A leucine at the start of a target helix was the most distinctive residue of this site: in the starting model, side chains from the binder's second and third helices gathered around it. The target was a GAF domain-containing protein from Streptomyces, and its partner a 64-residue minibinder. All structures and binding effects described here were computed, not measured.

Target sequence: MIRRLGIPITADTFFDDLATEMATQTGFLYGMVNLFLAEQTFVGLHNPPADSGHLIVGRTMSREHGWCPEVVKRKKALPLPNVHASPRFSGNHVVDAVGIEAYFGAPLLHQESGIVLGTVCVIDPDRRPLSDARRLRDVVLSGSDTAMRSIAAGVPTH

Starting binder: SREAVKDALIEKYGSQLSDPKIRKEFTDMVRDAFDFMPAETEKEFKAEVAAIEKEIKEFVKAHQ

Here is the predicted structure of the unmutated complex.
Amino acid sequence: MIRRLGIPITADTFFDDLATEMATQTGFLYGMVNLFLAEQTFVGLHNPPADSGHLIVGRTMSREHGWCPEVVKRKKALPLPNVHASPRFSGNHVVDAVGIEAYFGAPLLHQESGIVLGTVCVIDPDRRPLSDARRLRDVVLSGSDTAMRSIAAGVPTH
Amino acid sequence: SREAVKDALIEKYGSQLSDPKIRKEFTDMVRDAFDFMPAETEKEFKAEVAAIEKEIKEFVKAHQ
Repeated sequence: MIRRLGIPITADTFFDDLATEMATQTGFLYGMVNLFLAEQTFVGLHNPPADSGHLIVGRTMSREHGWCPEVVKRKKALPLPNVHASPRFSGNHVVDAVGIEAYFGAPLLHQESGIVLGTVCVIDPDRRPLSDARRLRDVVLSGSDTAMRSIAAGVPTH
Repeated sequence: SREAVKDALIEKYGSQLSDPKIRKEFTDMVRDAFDFMPAETEKEFKAEVAAIEKEIKEFVKAHQ
């Protein structure tokens, strides 16, 4: 049964394409869309090519690596061009599991309620210069807006 | 204060950049870095500032 008028709570082509778009625009290897009501899987996921030699993130890894609590707490983008520069993220299991050096995430914020419905992010094993951080943040903010528009279009207004 | 530290870094290093367009880019970069940081404690803030200053030095060296 489609609980959100055709918006699936598991893997979805629209959200996979969104993850790929964010990864492409940033030049990052990985893109992810996580909805907190999802069945503990990424609803959108972009990996590097399977034969690239890079780790392939599985959809079930969202239980362990799917979102950053700081993004939810902040209710705004979290731009980390060098995750090791931030003590809160040094030693984080997300950093350890994928070997990431850069993380840019944004909340899926429902403006009217102030509720964070999920997150979008891109991650990469190479750090980025601070001078590019605004551009990278704007890519994930645009991805967040696109995801929220899709979610809102599928939610009953009645 | 965090605002004072930000302003001091902008003044200290911004004066080394002669091109007004580059100086604006620099100022925006530093303001963004302070806005983005997720530091909640003094120890975290000091670590974030040290990393920001390192990036500032690299930026200035690249644009002299």

That leucine, Leu130, met binder Met29, Ala33, Ile52 and Glu55. Elsewhere, acidic binder residues paired with target Lys73, Arg88, Arg127 and Arg134. Every swap below was made in the binder, on the running best.

## Mutant 1: loop and helix 3

The swaps p.Pro38Asp/p.Glu40Asp/p.Ile52Trp were flagged for a large predicted affinity loss. Pro38 had rested against target Leu80 and Phe89, Glu40 had paired with Lys73 and Arg88, and Ile52 had touched Leu130. The mutant could not be placed reliably. A charge against hydrophobic residues, a shortened acid or an oversized ring could each have been responsible.

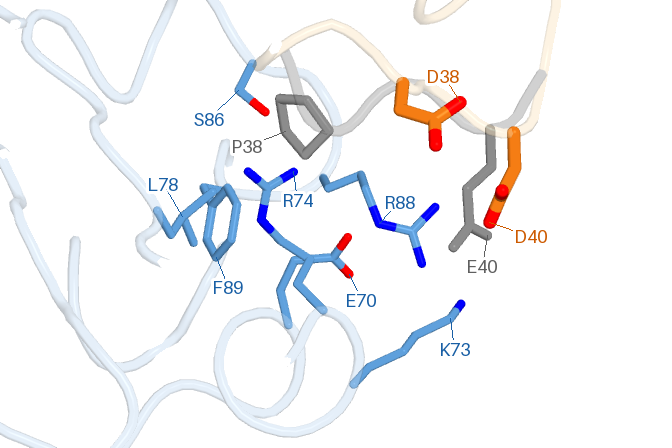
The swaps p.Pro38Asp/p.Glu40Asp laid onto the earlier pose, with old side chains gray, new ones orange, and target residues including Lys73, Arg88 and Phe89 blue. Throughout, dashed lines are the polar contacts of just the one model drawn; the text counts only contacts that most of the models share.

## Mutant 2: position 63

Assessed next, p.His63Arg outperformed the running best in the predictions and was carried forward. Neither side chain, near the end of helix 3, kept a steady hold on the target, so the contacts did not explain the gain.

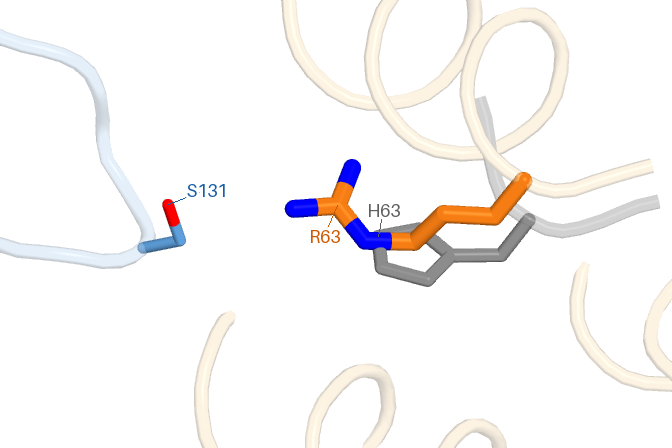
The swap p.His63Arg, with target Ser131.

## Mutant 3: position 55

The p.Glu55Asp mutant was predicted to bind about as strongly as the running best and was not kept. The shorter acid on helix 3 still lay against target Leu130 and formed a salt bridge with Arg127. Binder Glu44 and Ile52 lost their packing on target Pro87 and Leu130, respectively, perhaps offsetting that bridge.

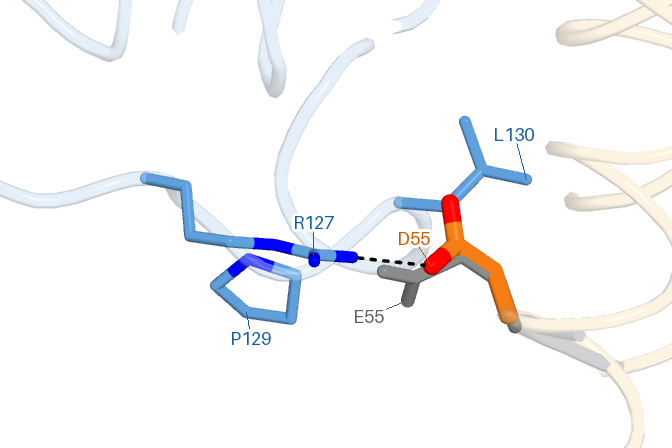
The swap p.Glu55Asp beside target Arg127, Pro129 and Leu130.

## Mutant 4: position 32

With p.Asp32Trp, the modelled complex seemed far more loosely bound. Asp32, on helix 2, had lain against target Arg134 and formed a salt bridge with it. Tryptophan gave no dependable binding geometry, plausibly because it removed the complementary charge while adding considerable bulk.

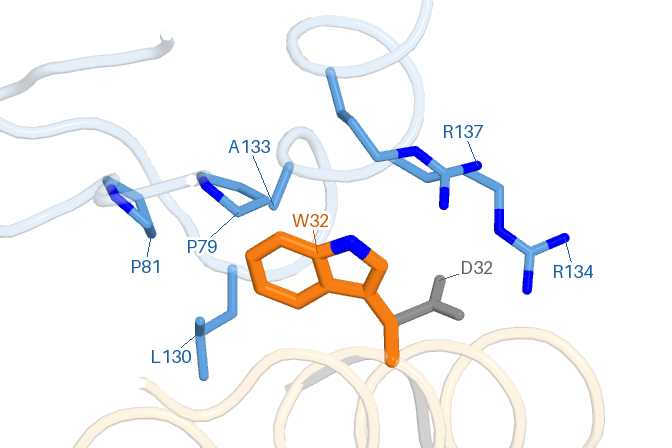
The swap p.Asp32Trp laid onto the earlier pose, near target Leu130, Arg134 and Arg137.

## Mutant 5: position 36

A large predicted affinity loss was flagged for p.Phe36Arg. The helix 2 ring had nestled among target Pro79, Ala133, Arg134 and Arg137, and the mutant found no convincing placement. An aromatic ring can lie against proline and arginine side chains, whereas the new positive charge was probably repelled here.

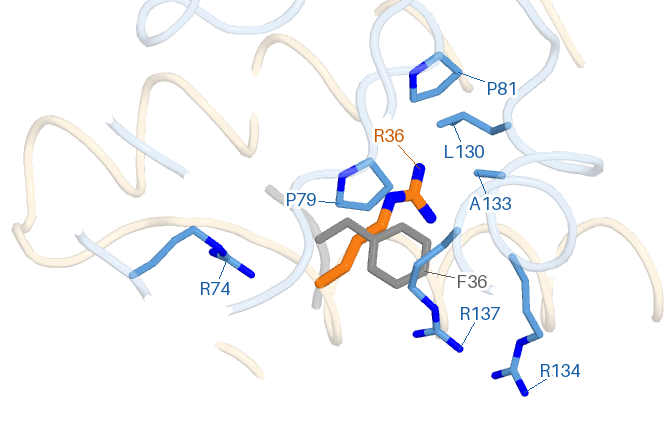
The swap p.Phe36Arg among target Pro79, Ala133, Arg134 and Arg137.

## Mutant 6: position 55 again

On assessment, p.Glu55Val fell far below the running best in predicted binding. Glu55 had leaned on target Leu130; with valine, the binder's position became uncertain. Since aspartate had been tolerated, lost length alone was an unlikely cause. Losing the acid near target Arg127, or placing a beta-branched residue in a helix, seemed likelier.

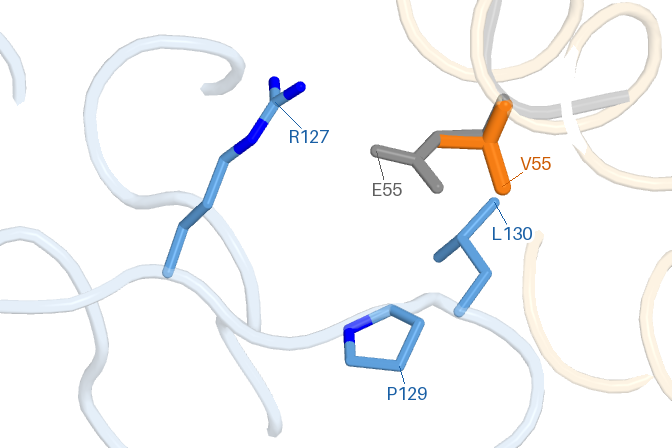
The swap p.Glu55Val laid onto the earlier pose, beside target Arg127 and Leu130.

## Mutant 7: position 48

The p.Glu48Leu mutant probably bound as strongly as the running best, by prediction, and was set aside. Glu48, on helix 3, had hydrogen-bonded to target Ser86, while leucine only grazed Ala85. Binder Asp32 and Ile52 also lost packing, but Asp35 gained a salt bridge to target Lys76, and Met37 and Pro38 reached target Leu80 and Glu70. The Ser86 bond thus appeared replaceable.

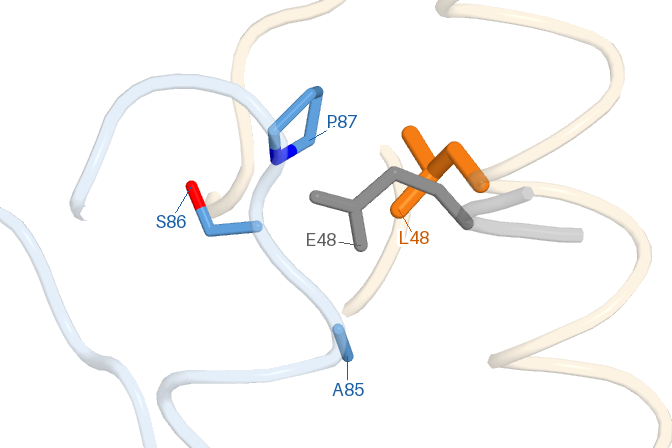
The swap p.Glu48Leu beside target Ala85, Ser86 and Pro87.

## Mutant 8: three acids

With p.Asp28Asn/p.Glu48Ala/p.Glu55Tyr, the predicted complex seemed much looser. Asp28, on helix 2, had skimmed target Arg134, Glu48 had bonded to Ser86, and Glu55 had touched Leu130. No trustworthy arrangement remained. Removing three acids opposite an arginine-rich surface may have been costly, though no single swap could be blamed.

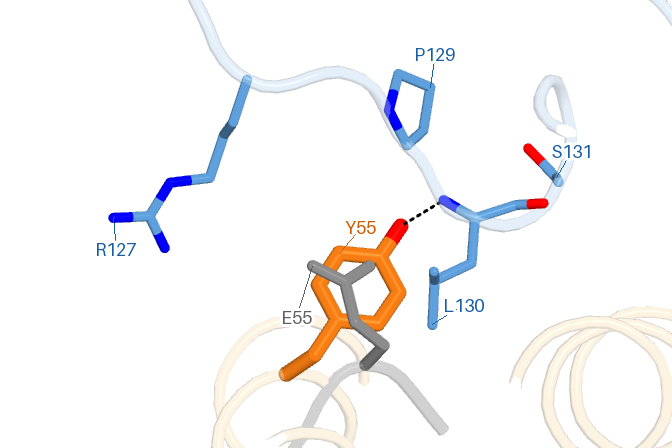
The swap p.Glu55Tyr near target Arg127, Leu130 and Ser131.

## Mutant 9: smaller side chains

The set p.Asp32Gly/p.Asp35Ser/p.Ile52Val drew a flag for a steep drop in computed affinity. Asp32 had paired with target Arg134, Asp35 on the same helix had brushed Lys76, and Ile52 had met Leu130. The mutant had no well-defined docking. Lost charge, reduced hydrophobic contact and a helix loosened by glycine were all candidate causes.

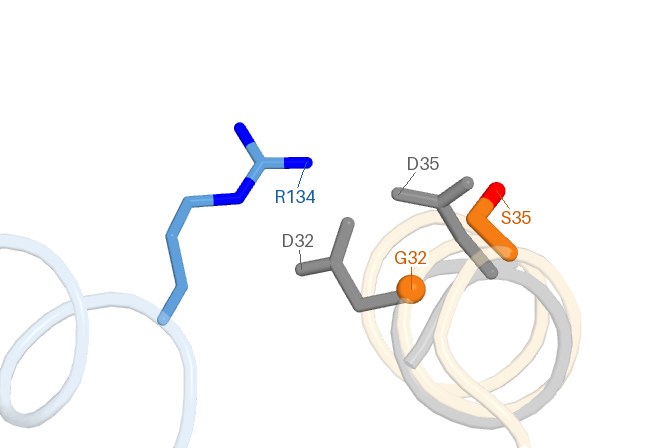
The swaps p.Asp32Gly/p.Asp35Ser laid onto the earlier pose, with target Arg134.

## Mutant 10: larger side chains

When assessed, p.Asp35Glu/p.Ala47Ile/p.Ala51Leu was predicted to underperform the running best by a wide margin. Glu35 replaced a faint touch on target Lys76 with salt bridges to Arg134 and Arg137. On helix 3, Ile47 and Leu51 kept the alanines' target partners, Pro87 and Ala85, while loop residue Pro38 gained packing on target Arg88. These favorable-looking contacts did not explain the loss.

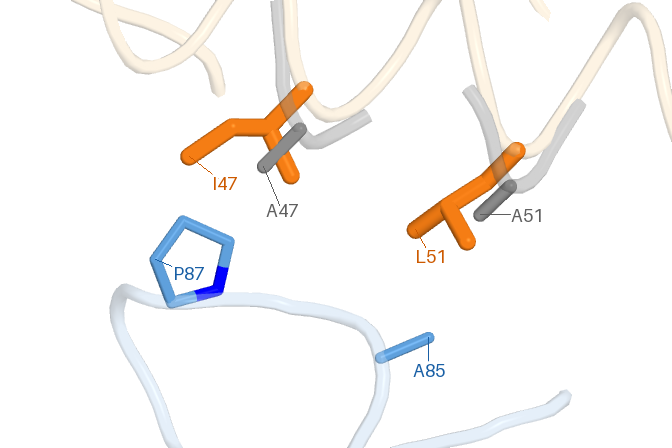
The swaps p.Ala47Ile/p.Ala51Leu, with target Ala85 and Pro87.

## Mutant 11: positions 28 and 48

The p.Asp28Glu/p.Glu48Met mutant was expected to bind less strongly. Position 28 still only skimmed target Arg134, and Met48 traded the Ser86 hydrogen bond for a light touch on Ala85. Binder Pro38 gained packing on target Glu70 and Arg88, but Ile52 left Leu130. Leucine had given up the same hydrogen bond without penalty, so its absence seemed an insufficient explanation.

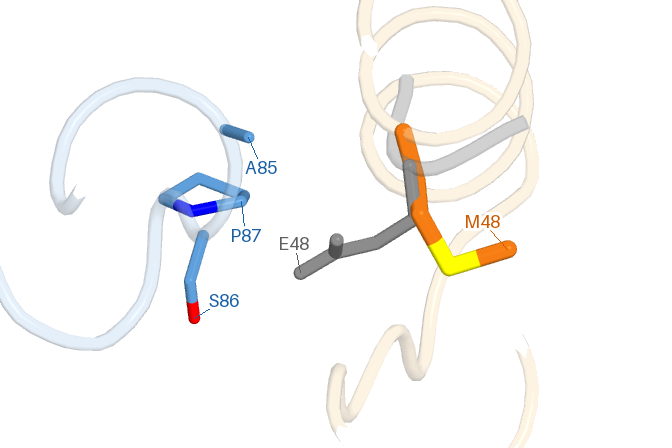
The swap p.Glu48Met beside target Ala85, Ser86 and Pro87.

## Mutant 12: positions 40, 44 and 63

With p.Glu40Asp/p.Glu44Leu/p.Arg63Phe, the computed complex seemed far more weakly held. Glu40 had bridged to target Lys73 and Arg88, and Glu44 on helix 3 had lain against Pro87 and Arg88; Arg63 had had no lasting partner. The mutant could not be positioned with confidence. Shortening one acid and removing another may have spoiled the fit around target Arg88.

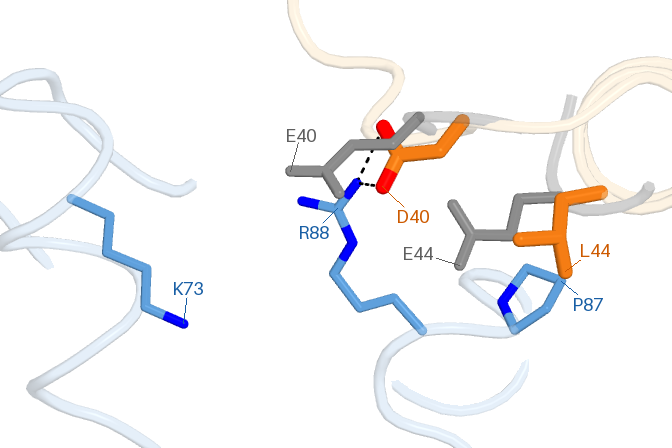
The swaps p.Glu40Asp/p.Glu44Leu near target Lys73, Pro87 and Arg88.

## Mutant 13: tryptophans in the loop

The pair p.Pro38Trp/p.Glu40Trp was flagged for a large loss of predicted affinity. In the running best, Pro38 fitted against target Leu78 and Phe89, with a backbone hydrogen bond to Arg88, while Glu40 held its salt bridges. No reliable complex emerged, suggesting that two bulky rings could not stand in for a compact, rigid proline and a polar side chain.

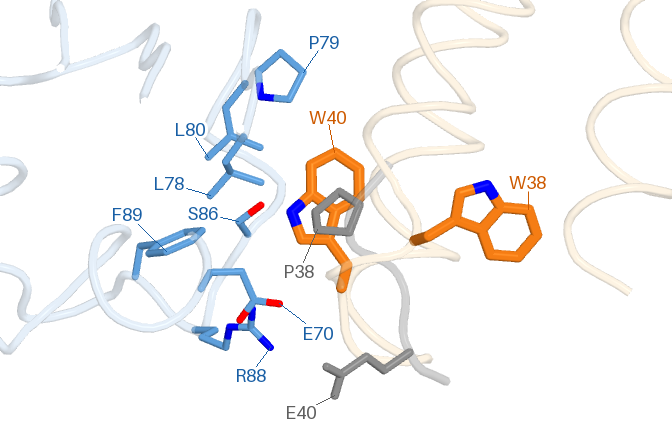
The swaps p.Pro38Trp/p.Glu40Trp near target Leu78, Leu80, Arg88 and Phe89.

## Mutant 14: longer acids on helix 2

Assessed together, p.Asp32Glu/p.Asp35Glu outperformed the running best in predicted binding, and both swaps were carried forward. Glu32 kept its hold on target Arg134 and added a salt bridge to Arg137. Position 35 went from brushing target Lys76 to a backbone hydrogen bond with it. Binder Asp28 now paired with target Arg134, and Phe36 gained a backbone bond to Arg74 while leaving Ala133 and Arg134. Binder Glu44 lost its packing on target Arg88.

Glutamate's extra methylene plausibly let position 32 reach both arginines, although neither swap was tested alone.

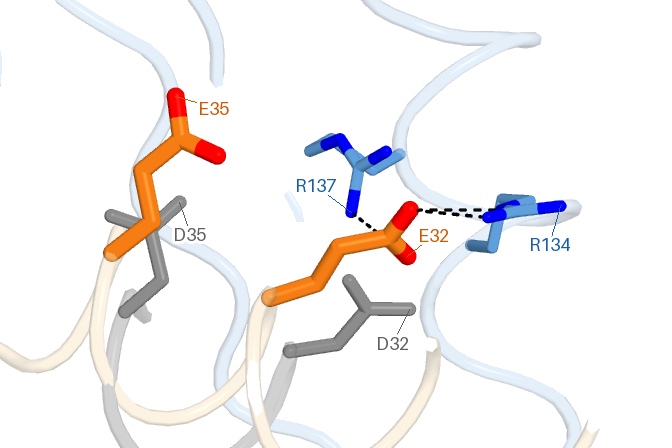
The swaps p.Asp32Glu/p.Asp35Glu, with target Arg134 and Arg137.

## Mutant 15: position 33

The p.Ala33Gly mutant was predicted to bind far less strongly. Alanine's methyl group, on helix 2, had pressed against target Leu130, and without it the binder's placement was unresolved. Glycine probably left a hydrophobic gap, made the helix more flexible, or both.

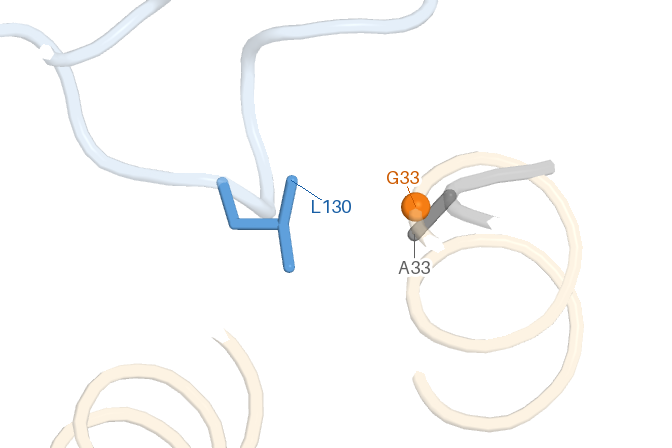
The swap p.Ala33Gly beside target Leu130.

## Mutant 16: positions 37, 40 and 55

With p.Met37Val/p.Glu40Gln/p.Glu55Asn, the modelled complex seemed much more loosely bound. Loop residue Met37 had made a backbone hydrogen bond to target Arg74, Glu40 had paired with Lys73 and Arg88, and Glu55 had touched Leu130 and bonded to its backbone. No credible docking remained. Neutralizing two acids or adding a branched residue to the loop could have contributed.

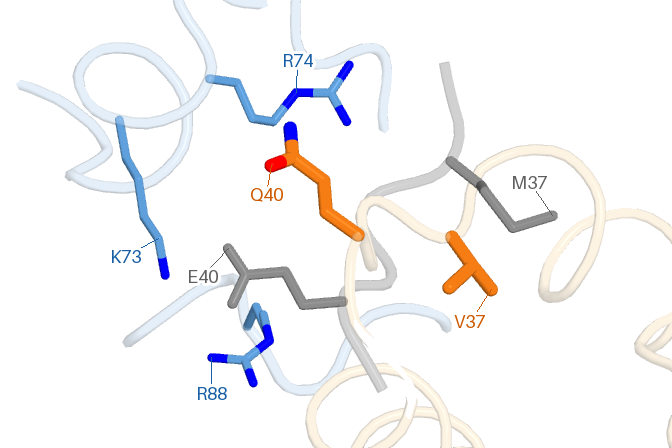
The swaps p.Met37Val/p.Glu40Gln near target Lys73, Arg74 and Arg88.

## Mutant 17: positions 36, 40 and 51

The set p.Phe36Tyr/p.Glu40Gln/p.Ala51Trp was flagged for a predicted affinity gain and was kept. Tyr36 preserved phenylalanine's backbone bond to target Arg74 and its packing against Lys76, Ala77, Pro79 and Arg137. Gln40 gave up its salt bridges but hydrogen-bonded to target Arg88, and no longer put a negative charge near Glu70. Where Ala51 had scarcely reached target Ala85, Trp51 spread across Pro81, Asn82, Ala85 and Leu130. Binder Pro38 regained its backbone bond to target Arg88 and Ile52 its contact with Leu130, while Glu48 left Pro87.

The broad indole was an attractive explanation, since leucine there had reached only target Ala85, but the three swaps shared the credit. Gln40 had also appeared in mutant 16, showing how little a combined result said about any one swap.

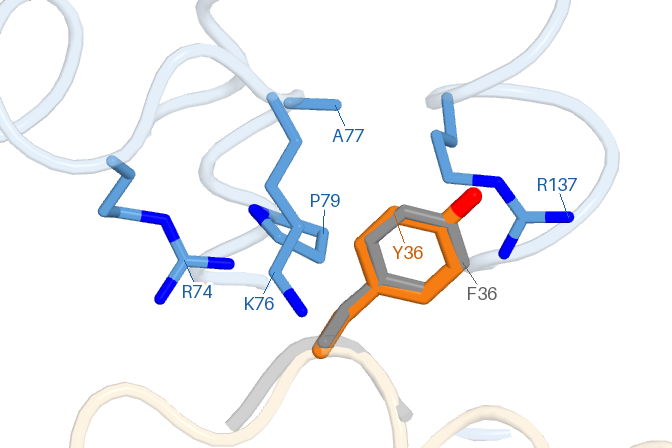
The swap p.Phe36Tyr among target Arg74, Lys76, Ala77, Pro79 and Arg137.

## The design and the site

Mutant 17 was the overall best, with predicted binding far better than the starting design's. It carried p.Asp32Glu/p.Asp35Glu/p.Phe36Tyr/p.Glu40Gln/p.Ala51Trp/p.His63Arg.

Final binder: SREAVKDALIEKYGSQLSDPKIRKEFTDMVREAFEYMPAQTEKEFKAEVAWIEKEIKEFVKARQ

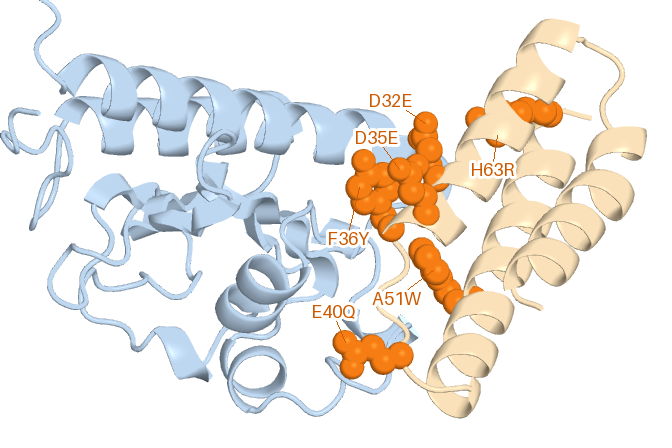
The whole final complex, with the target pale blue, the binder pale orange, and side chains that differ from the start as orange spheres.

The predictions favored a binder that enclosed target Leu130 with Met29, Ala33, Ile52 and, in the best combination, Trp51, alongside an acid of either length at 55. They favored acids at binder positions 28 and 32 facing target Arg134, with Glu32 also reaching Arg137, and an aromatic ring at 36 against target Pro79. In the binder's loop, the best design kept Pro38 against target Leu78 and Phe89, and a long polar side chain at 40 for Arg88. Binder position 48 tolerated leucine, and Arg63 helped without a clear contact.

The clearest things to avoid, each predicted to be very costly alone, were tryptophan at 32, glycine at 33, arginine at 36 and valine at 55. The predictions also disfavored replacing Pro38, resizing Ile52 or stripping several acids at once, though that evidence came only from combined swaps.